# Minibinder replacements against a Thalassotalea DUF3019 protein

The target is a DUF3019 domain-containing protein from Thalassotalea.

Target sequence: MRFKLGVKRWLLIAGILSQPLVNAQEVVLNISPTICIVNKMGEPCTMTVNVNWQTPNAGNYCLYQDAEQLTCWQNTASIATRLNIHLQQNMMFSLRDQETILAQKQIRVNASAPRKFRRKLRAQWSVF

Starting binder: EDEEFDEADYQAFIEFVNQNQYKYGDNALIFYAEILYENGYLPSEYSAYQYMSEEQKQQFEQFRQEFRAYRRQKRAERAQ

Backbone model:
Amino acid sequence: MRFKLGVKRWLLIAGILSQPLVNAQEVVLNISPTICIVNKMGEPCTMTVNVNWQTPNAGNYCLYQDAEQLTCWQNTASIATRLNIHLQQNMMFSLRDQETILAQKQIRVNASAPRKFRRKLRAQWSVF
Amino acid sequence: EDEEFDEADYQAFIEFVNQNQYKYGDNALIFYAEILYENGYLPSEYSAYQYMSEEQKQQFEQFRQEFRAYRRQKRAERAQ
Repeated sequence: MRFKLGVKRWLLIAGILSQPLVNAQEVVLNISPTICIVNKMGEPCTMTVNVNWQTPNAGNYCLYQDAEQLTCWQNTASIATRLNIHLQQNMMFSLRDQETILAQKQIRVNASAPRKFRRKLRAQWSVF
Repeated sequence: EDEEFDEADYQAFIEFVNQNQYKYGDNALIFYAEILYENGYLPSEYSAYQYMSEEQKQQFEQFRQEFRAYRRQKRAERAQ
């Protein structure tokens, strides 16, 4: 009787130990949106982004835009914040522990050049 | 309200999108393209309105209303 109870508790422990730790070991960096729109390539682009990151352990982490340090957090394991960012070209954003890049995300600059496009119906339906 | 969408309105729209895109997640670029299509800056293959869910259409109407307000503000500033 009591020996069988010990086996049941061991099976429960084994079941718990066999479950995967899906998110405990992963660094996550999300920045959205990821496309900044300019009228002409080479022009500076400013946009508002949501930044969210999570690490397995609290620590001292900084967000970089390429080689430039933007902001840092101390004794922190996760952040959800809003930033205004400035780009002139595609740039890599990285969450770093000192010099070590833990995760990264590219933010792109796309030109949205105006074009004098008329809708198909308008081209077929000309009004002088 | 339905003034022709000129080059200054186009510039204001780009500014609006970059400032407000974060609110709309993955839908933001869909809404951006739809407004450009409606105003003759993109061809019809970029229009997704008929494929939008009811929730997306409600968000798109909010996006449109916010831009309309921004456009009125920018036009008023230019008139001064």

All structures and binding effects here are computed by a prediction model, not measured.

## Design 1: Tyr22Ile/Pro43Ser

Q: What follows from shrinking the binder's helix 1 tyrosine and replacing a loop proline?

A: Binding is predicted to diminish sharply. Tyr22 lay against target Thr48, Asn50 and Arg82, and Pro43 against target Phe117, but the variant cannot be placed reliably. The starting binder remains the working design.

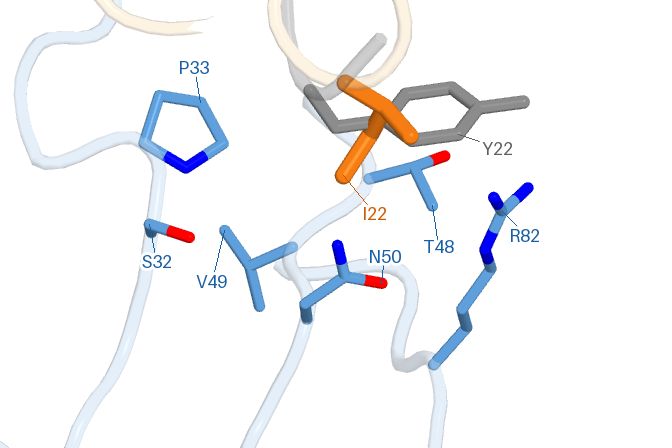
Tyr22Ile near target Thr48, Asn50 and Arg82, with the old side chain gray, the new orange and target residues blue. Only one of the repeated predictions is pictured each time, with dashes for its possible hydrogen bonds; the text follows the consensus of the predictions, so the two can differ.

## Design 2: Glu1Asp/Tyr41Phe

Q: How does the binder fare with a shorter first residue and one less loop hydroxyl?

A: It outperforms the start in silico and becomes the working design. In a shifted pose, Phe41 keeps target Pro114 and trades Arg115 for Lys116 and Phe117, plausibly suiting a nonpolar ring. Position 1 makes no lasting contact either way.

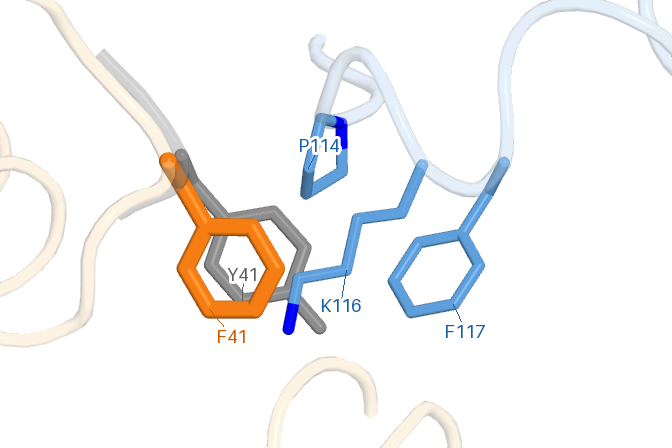
Tyr41Phe with target Pro114, Lys116 and Phe117.

## Design 3: Glu7Leu/Ala33Met

Q: What do greasier side chains in helices 1 and 2 do?

A: The variant is predicted to bind more weakly and is dropped. Leu7 touches target Phe117 as glutamate did, and position 33 stays unengaged. Binder Leu42 loses target Trp125, though the cause is unclear.

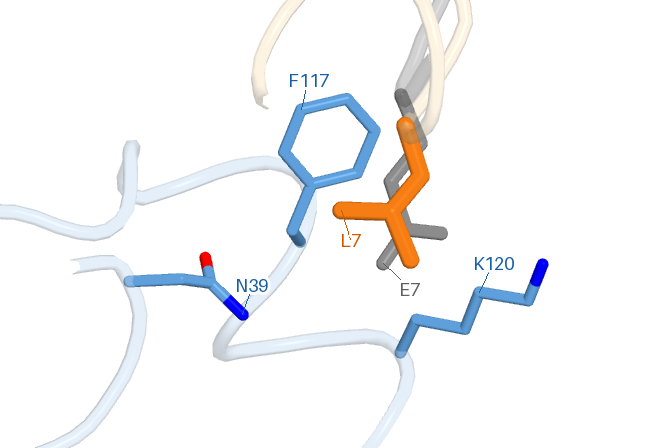
Glu7Leu with target Asn39, Phe117 and Lys120.

## Design 4: Phe41Tyr/Ser44Ala

Q: What if the loop regains one hydroxyl and loses another?

A: The score is essentially level, so the working design stays. Tyr41 moves to target Arg118 as the pose shifts, and position 44 remains unengaged. This cautions against crediting Phe41 alone for design 2.

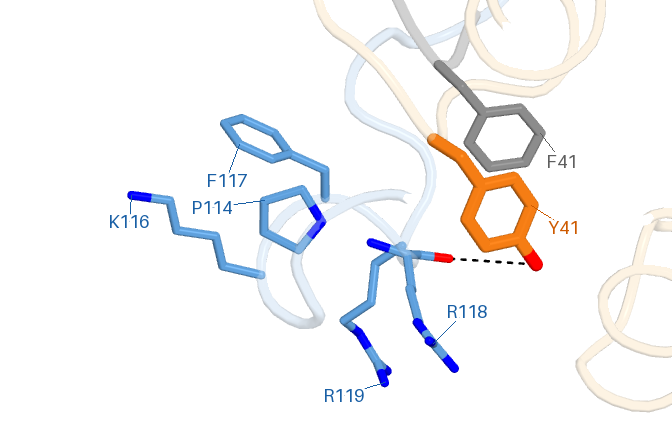
Phe41Tyr with target Pro114, Phe117 and Arg118.

## Design 5: Gln19Asn/Leu29Ile

Q: Do a shorter amide in helix 1 and an isomer in helix 2 matter?

A: The pair underperforms badly in silico and is discarded. Gln19 hydrogen-bonded to target Thr48 and the Thr46 backbone, which Asn19 only grazes, perhaps for lack of reach. Ile29 loses leucine's contact with target Phe128.

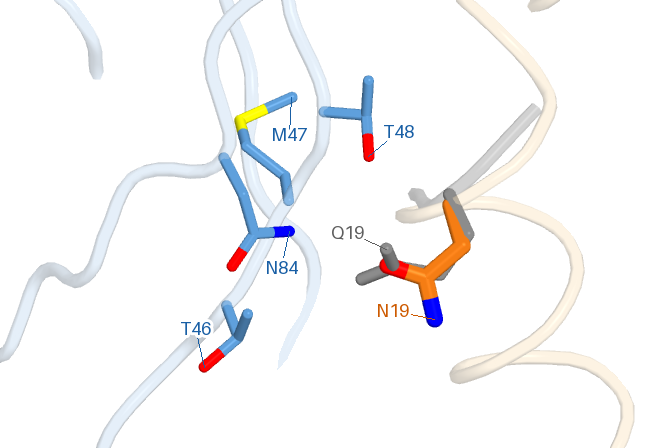
Gln19Asn with target Thr46, Met47, Thr48 and Asn84.

## Design 6: Tyr10Lys/Gln21Met

Q: How do lysine and methionine serve in helix 1?

A: They are predicted to boost binding, and both enter the working design. Surprisingly, Lys10 gives up tyrosine's hydrogen bonds to target Ser112, while Met21 keeps target Pro33 but loses a bond to the Ile35 backbone. The shifted pose may compensate, bringing binder Ile30 to target Trp125 and binder Glu45 to target Arg122.

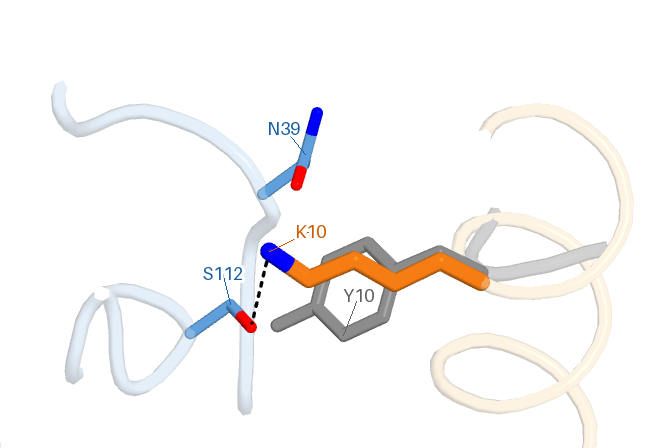
Tyr10Lys with target Asn39 and Ser112.

## Design 7: Asn18His/Gln19Met

Q: What happens when two neighboring amides in helix 1 are replaced?

A: The result is far inferior by the score and is rejected. No dependable pose emerges. Asn18 had hydrogen-bonded to the target backbone at Ile37 and Thr48, a snug arrangement that a ring may disturb. Gln19 only brushed target Thr48 in the working design.

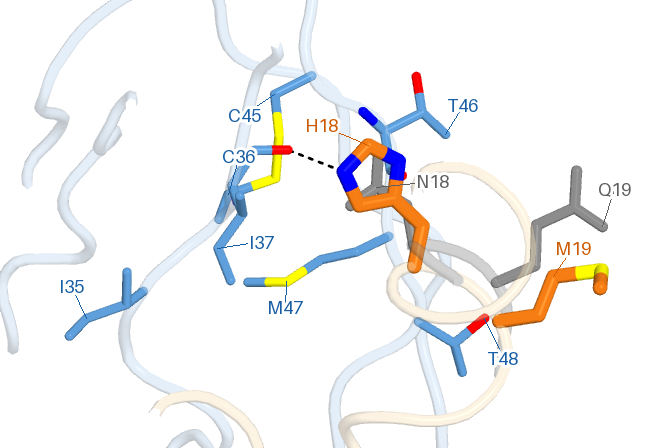
Asn18His/Gln19Met with target Ile37, Thr46, Met47 and Thr48.

## Design 8: Tyr32Leu/Tyr46Ile

Q: How do aliphatic side chains compare with tyrosines in helix 2 and the following loop?

A: Predicted binding weakens, so the tyrosines stay. Tyr32 covered target Ile37 and hydrogen-bonded to Ser112, while Tyr46 met target Arg118, Leu121 and Arg122. Neither smaller replacement holds a contact, and the binder adopts a different pose.

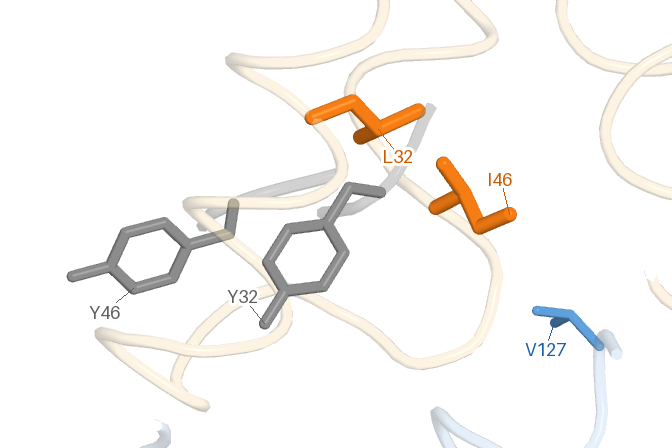
Tyr32Leu/Tyr46Ile with target Val127.

## Design 9: Glu7Asn/Ala33Arg

Q: What comes of removing an acid from helix 1 and adding a base to helix 2?

A: This variant is predicted to bind more tightly and becomes the working design. Asn7 hydrogen-bonds to target Arg115, where glutamate had no stable partner. Arg33 skims target Phe128, whereas alanine touched Trp125. As the pose shifts, binder Lys10 bonds to the target's Ala113 backbone and binder Gln19 regains target Thr46 and Thr48, possibly explaining the gain.

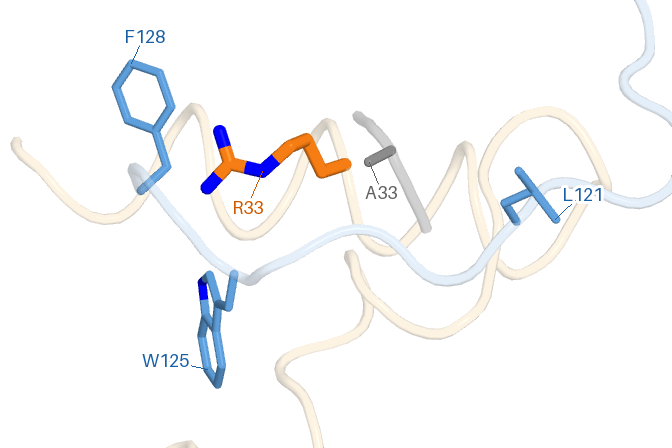
Ala33Arg with target Leu121, Trp125 and Phe128.

## Design 10: Lys10Phe/Glu45Pro

Q: What do an aromatic ring in helix 1 and a loop proline bring?

A: They are predicted to diminish binding greatly and are not kept. Phe10 rests on target Ser112 and Pro114 but cannot supply lysine's hydrogen bond to Ala113. Pro45 loses a faint contact with target Arg122 and may constrain the loop.

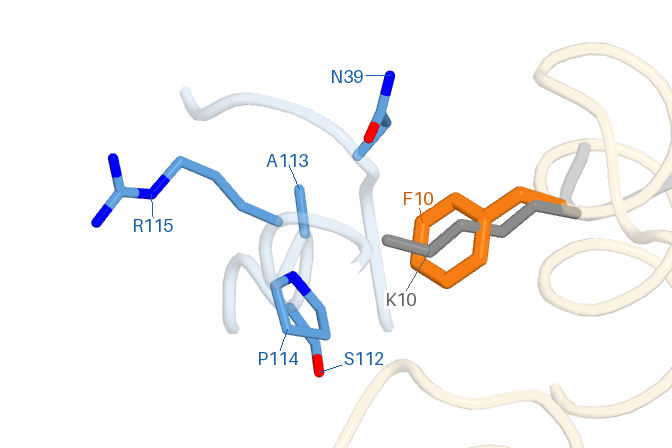
Lys10Phe with target Ser112, Ala113 and Pro114.

## Design 11: Asp6Tyr/Tyr22Trp

Q: How does the binder respond to larger aromatics at loop position 6 and in helix 1?

A: It underperforms in silico, leaving the working design unchanged. Trp22 preserves tyrosine's contacts, and Tyr6 loses only a glancing one with target Arg115. Binder Phe41 leaves target Pro114 as the pose shifts, but the contacts offer no clear explanation.

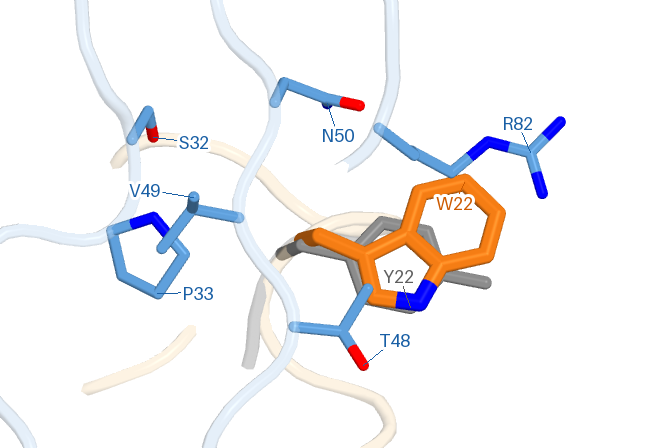
Tyr22Trp with target Thr48, Asn50 and Arg82.

## Design 12: Leu42Asp/Arg72Glu

Q: What is the effect of acids in the loop and helix 3?

A: Much weaker binding is predicted, and both are dropped. Leu42 nestled against target Ala113, which Asp42 scarcely reaches, and a charge probably suits that nonpolar spot poorly. Position 72 is unengaged throughout, though its charge reversal could contribute.

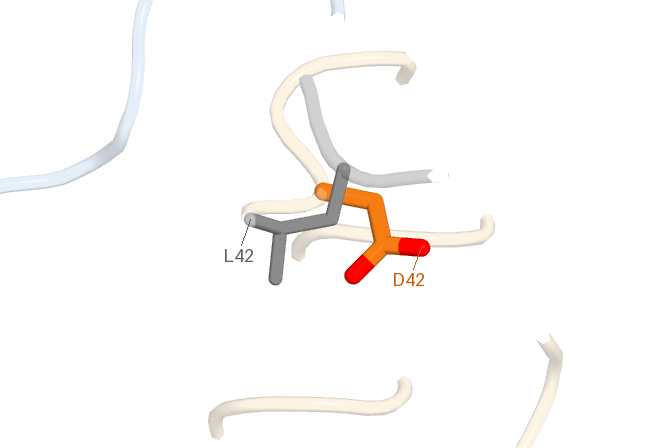
Leu42Asp, with no target residue close enough to be drawn.

## Design 13: Tyr22Phe/Tyr32Phe

Q: What if the tyrosines at these helix 1 and helix 2 sites lose their hydroxyls?

A: The variant is markedly inferior by the score and is set aside. Both rings keep their packing, but Phe32 lacks the hydrogen bond to target Ser112, and binder Gln19 loses its bonds too. Either hydroxyl could be the important one.

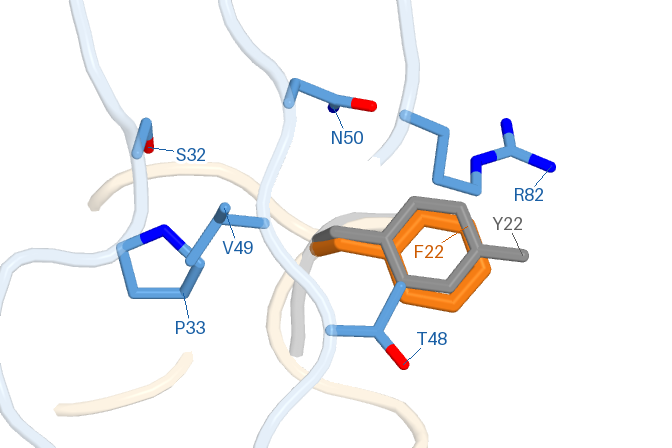
Tyr22Phe with target Thr48, Val49, Asn50 and Arg82.

## Design 14: Leu29Met/Tyr51Ser

Q: How do methionine in helix 2 and a small loop residue fare?

A: Predicted binding is about the same, and the working design stands. Met29 exchanges target Phe128 for a light touch on Ile37, suggesting that the Phe128 contact is dispensable. Position 51 has no lasting partner either way.

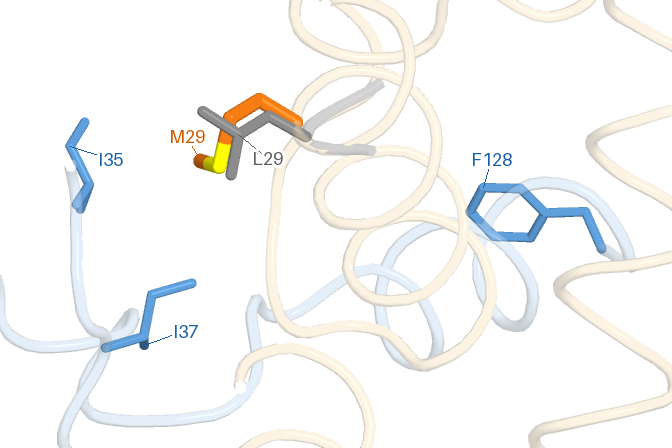
Leu29Met with target Ile35, Ile37 and Phe128.

## Design 15: Asn7Gln/Leu42Lys

Q: What do a longer helix 1 amide and a basic loop residue do?

A: Together they are predicted to diminish binding, so neither is adopted. Gln7 loses the hydrogen bond to target Arg115, and Lys42 loses target Ala113. Nearby target arginines may also repel the lysine.

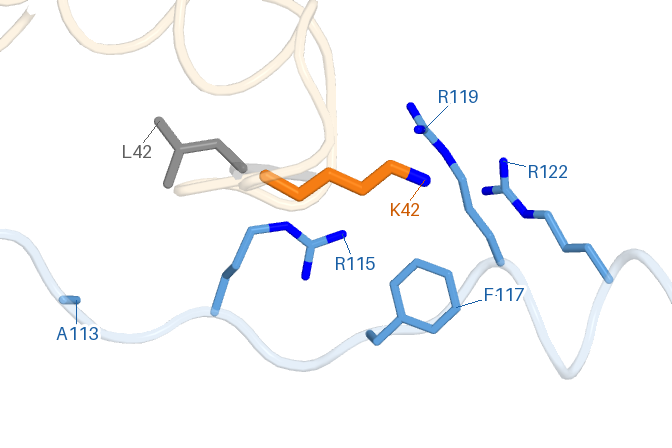
Leu42Lys with target Ala113, Arg115, Phe117 and Arg119.

## Design 16: Leu29Ile/Leu42Lys

Q: And if that loop lysine is paired with isoleucine in helix 2?

A: This pair is inferior by the score and is discarded. Ile29 again loses target Phe128, and Lys42 leaves target Ala113 to brush Phe117. Every charged residue tried at 42 accompanies a setback, though none is tested alone.

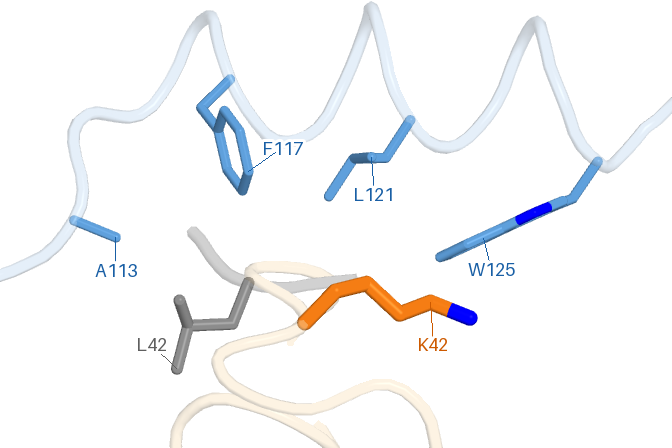
Leu42Lys with target Ala113, Phe117, Leu121 and Trp125.

## Design 17: Gln19Glu/Tyr22Glu

Q: How are two glutamates in helix 1 received?

A: They underperform severely in silico and are rejected. The model finds no trustworthy pose. Glu19 cannot donate side-chain hydrogen bonds as glutamine can near target Thr46 and Thr48, and Glu22 lacks the ring that covered target Asn50 and Arg82.

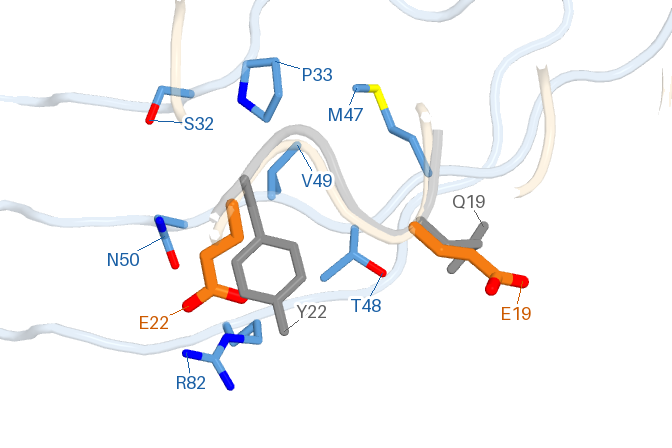
Gln19Glu/Tyr22Glu with target Thr48, Asn50 and Arg82.

## Design 18: Asn18Leu/Phe41Leu

Q: What happens with leucines in helix 1 and the loop?

A: The variant is predicted to bind far more weakly and is not kept. Its placement is uncertain. Leucine's side chain cannot reproduce Asn18's hydrogen bond to the target's Ile37 backbone, and position 41 loses the ring that met target Pro114 and Arg115.

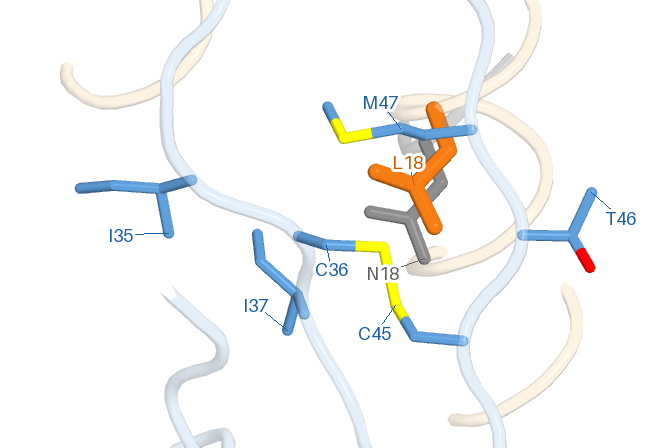
Asn18Leu with target Ile35, Ile37, Thr46 and Met47.

## What the target wants

The overall best is design 9, carrying Glu1Asp/Glu7Asn/Tyr10Lys/Gln21Met/Ala33Arg/Tyr41Phe. It is far superior to the start by the score, with a confidently predicted interface.

Final binder: DDEEFDNADKQAFIEFVNQNMYKYGDNALIFYREILYENGFLPSEYSAYQYMSEEQKQQFEQFRQEFRAYRRQKRAERAQ

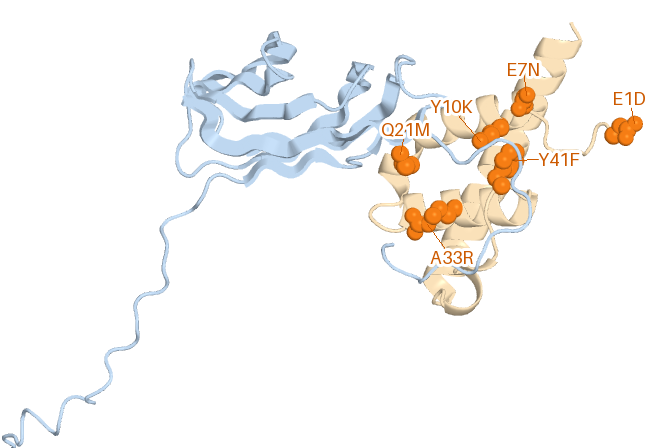
The final complex, with the target pale blue, the binder pale orange and side chains that differ from the start as orange spheres.

Because replacements came in pairs, preferences at single positions are inferences. Along the target's strands, the predictions favor small polar Asn18 at the Ile37 backbone, the longer amide Gln19 at Thr46 and Thr48, and Tyr22 across Thr48, Asn50 and Arg82. Nonpolar binder Ile14 and Met21 meet target Ile37 and Pro33 respectively, while binder Tyr32 offers a ring to target Ile37 and a hydroxyl to Ser112.

At the target's loop, the predictions favor hydrogen-bonding binder residues, Asn7 for Arg115 and Lys10 for Ala113. They also favor an aromatic ring at binder position 41, near target Pro114, and nonpolar Leu42 against target Ala113. Binder position 29 appears to accept leucine or methionine.

They disfavor replacing binder Asn18, Gln19 or Tyr22, removing the hydroxyl of Tyr32, putting isoleucine at 29, or placing a charge at 42.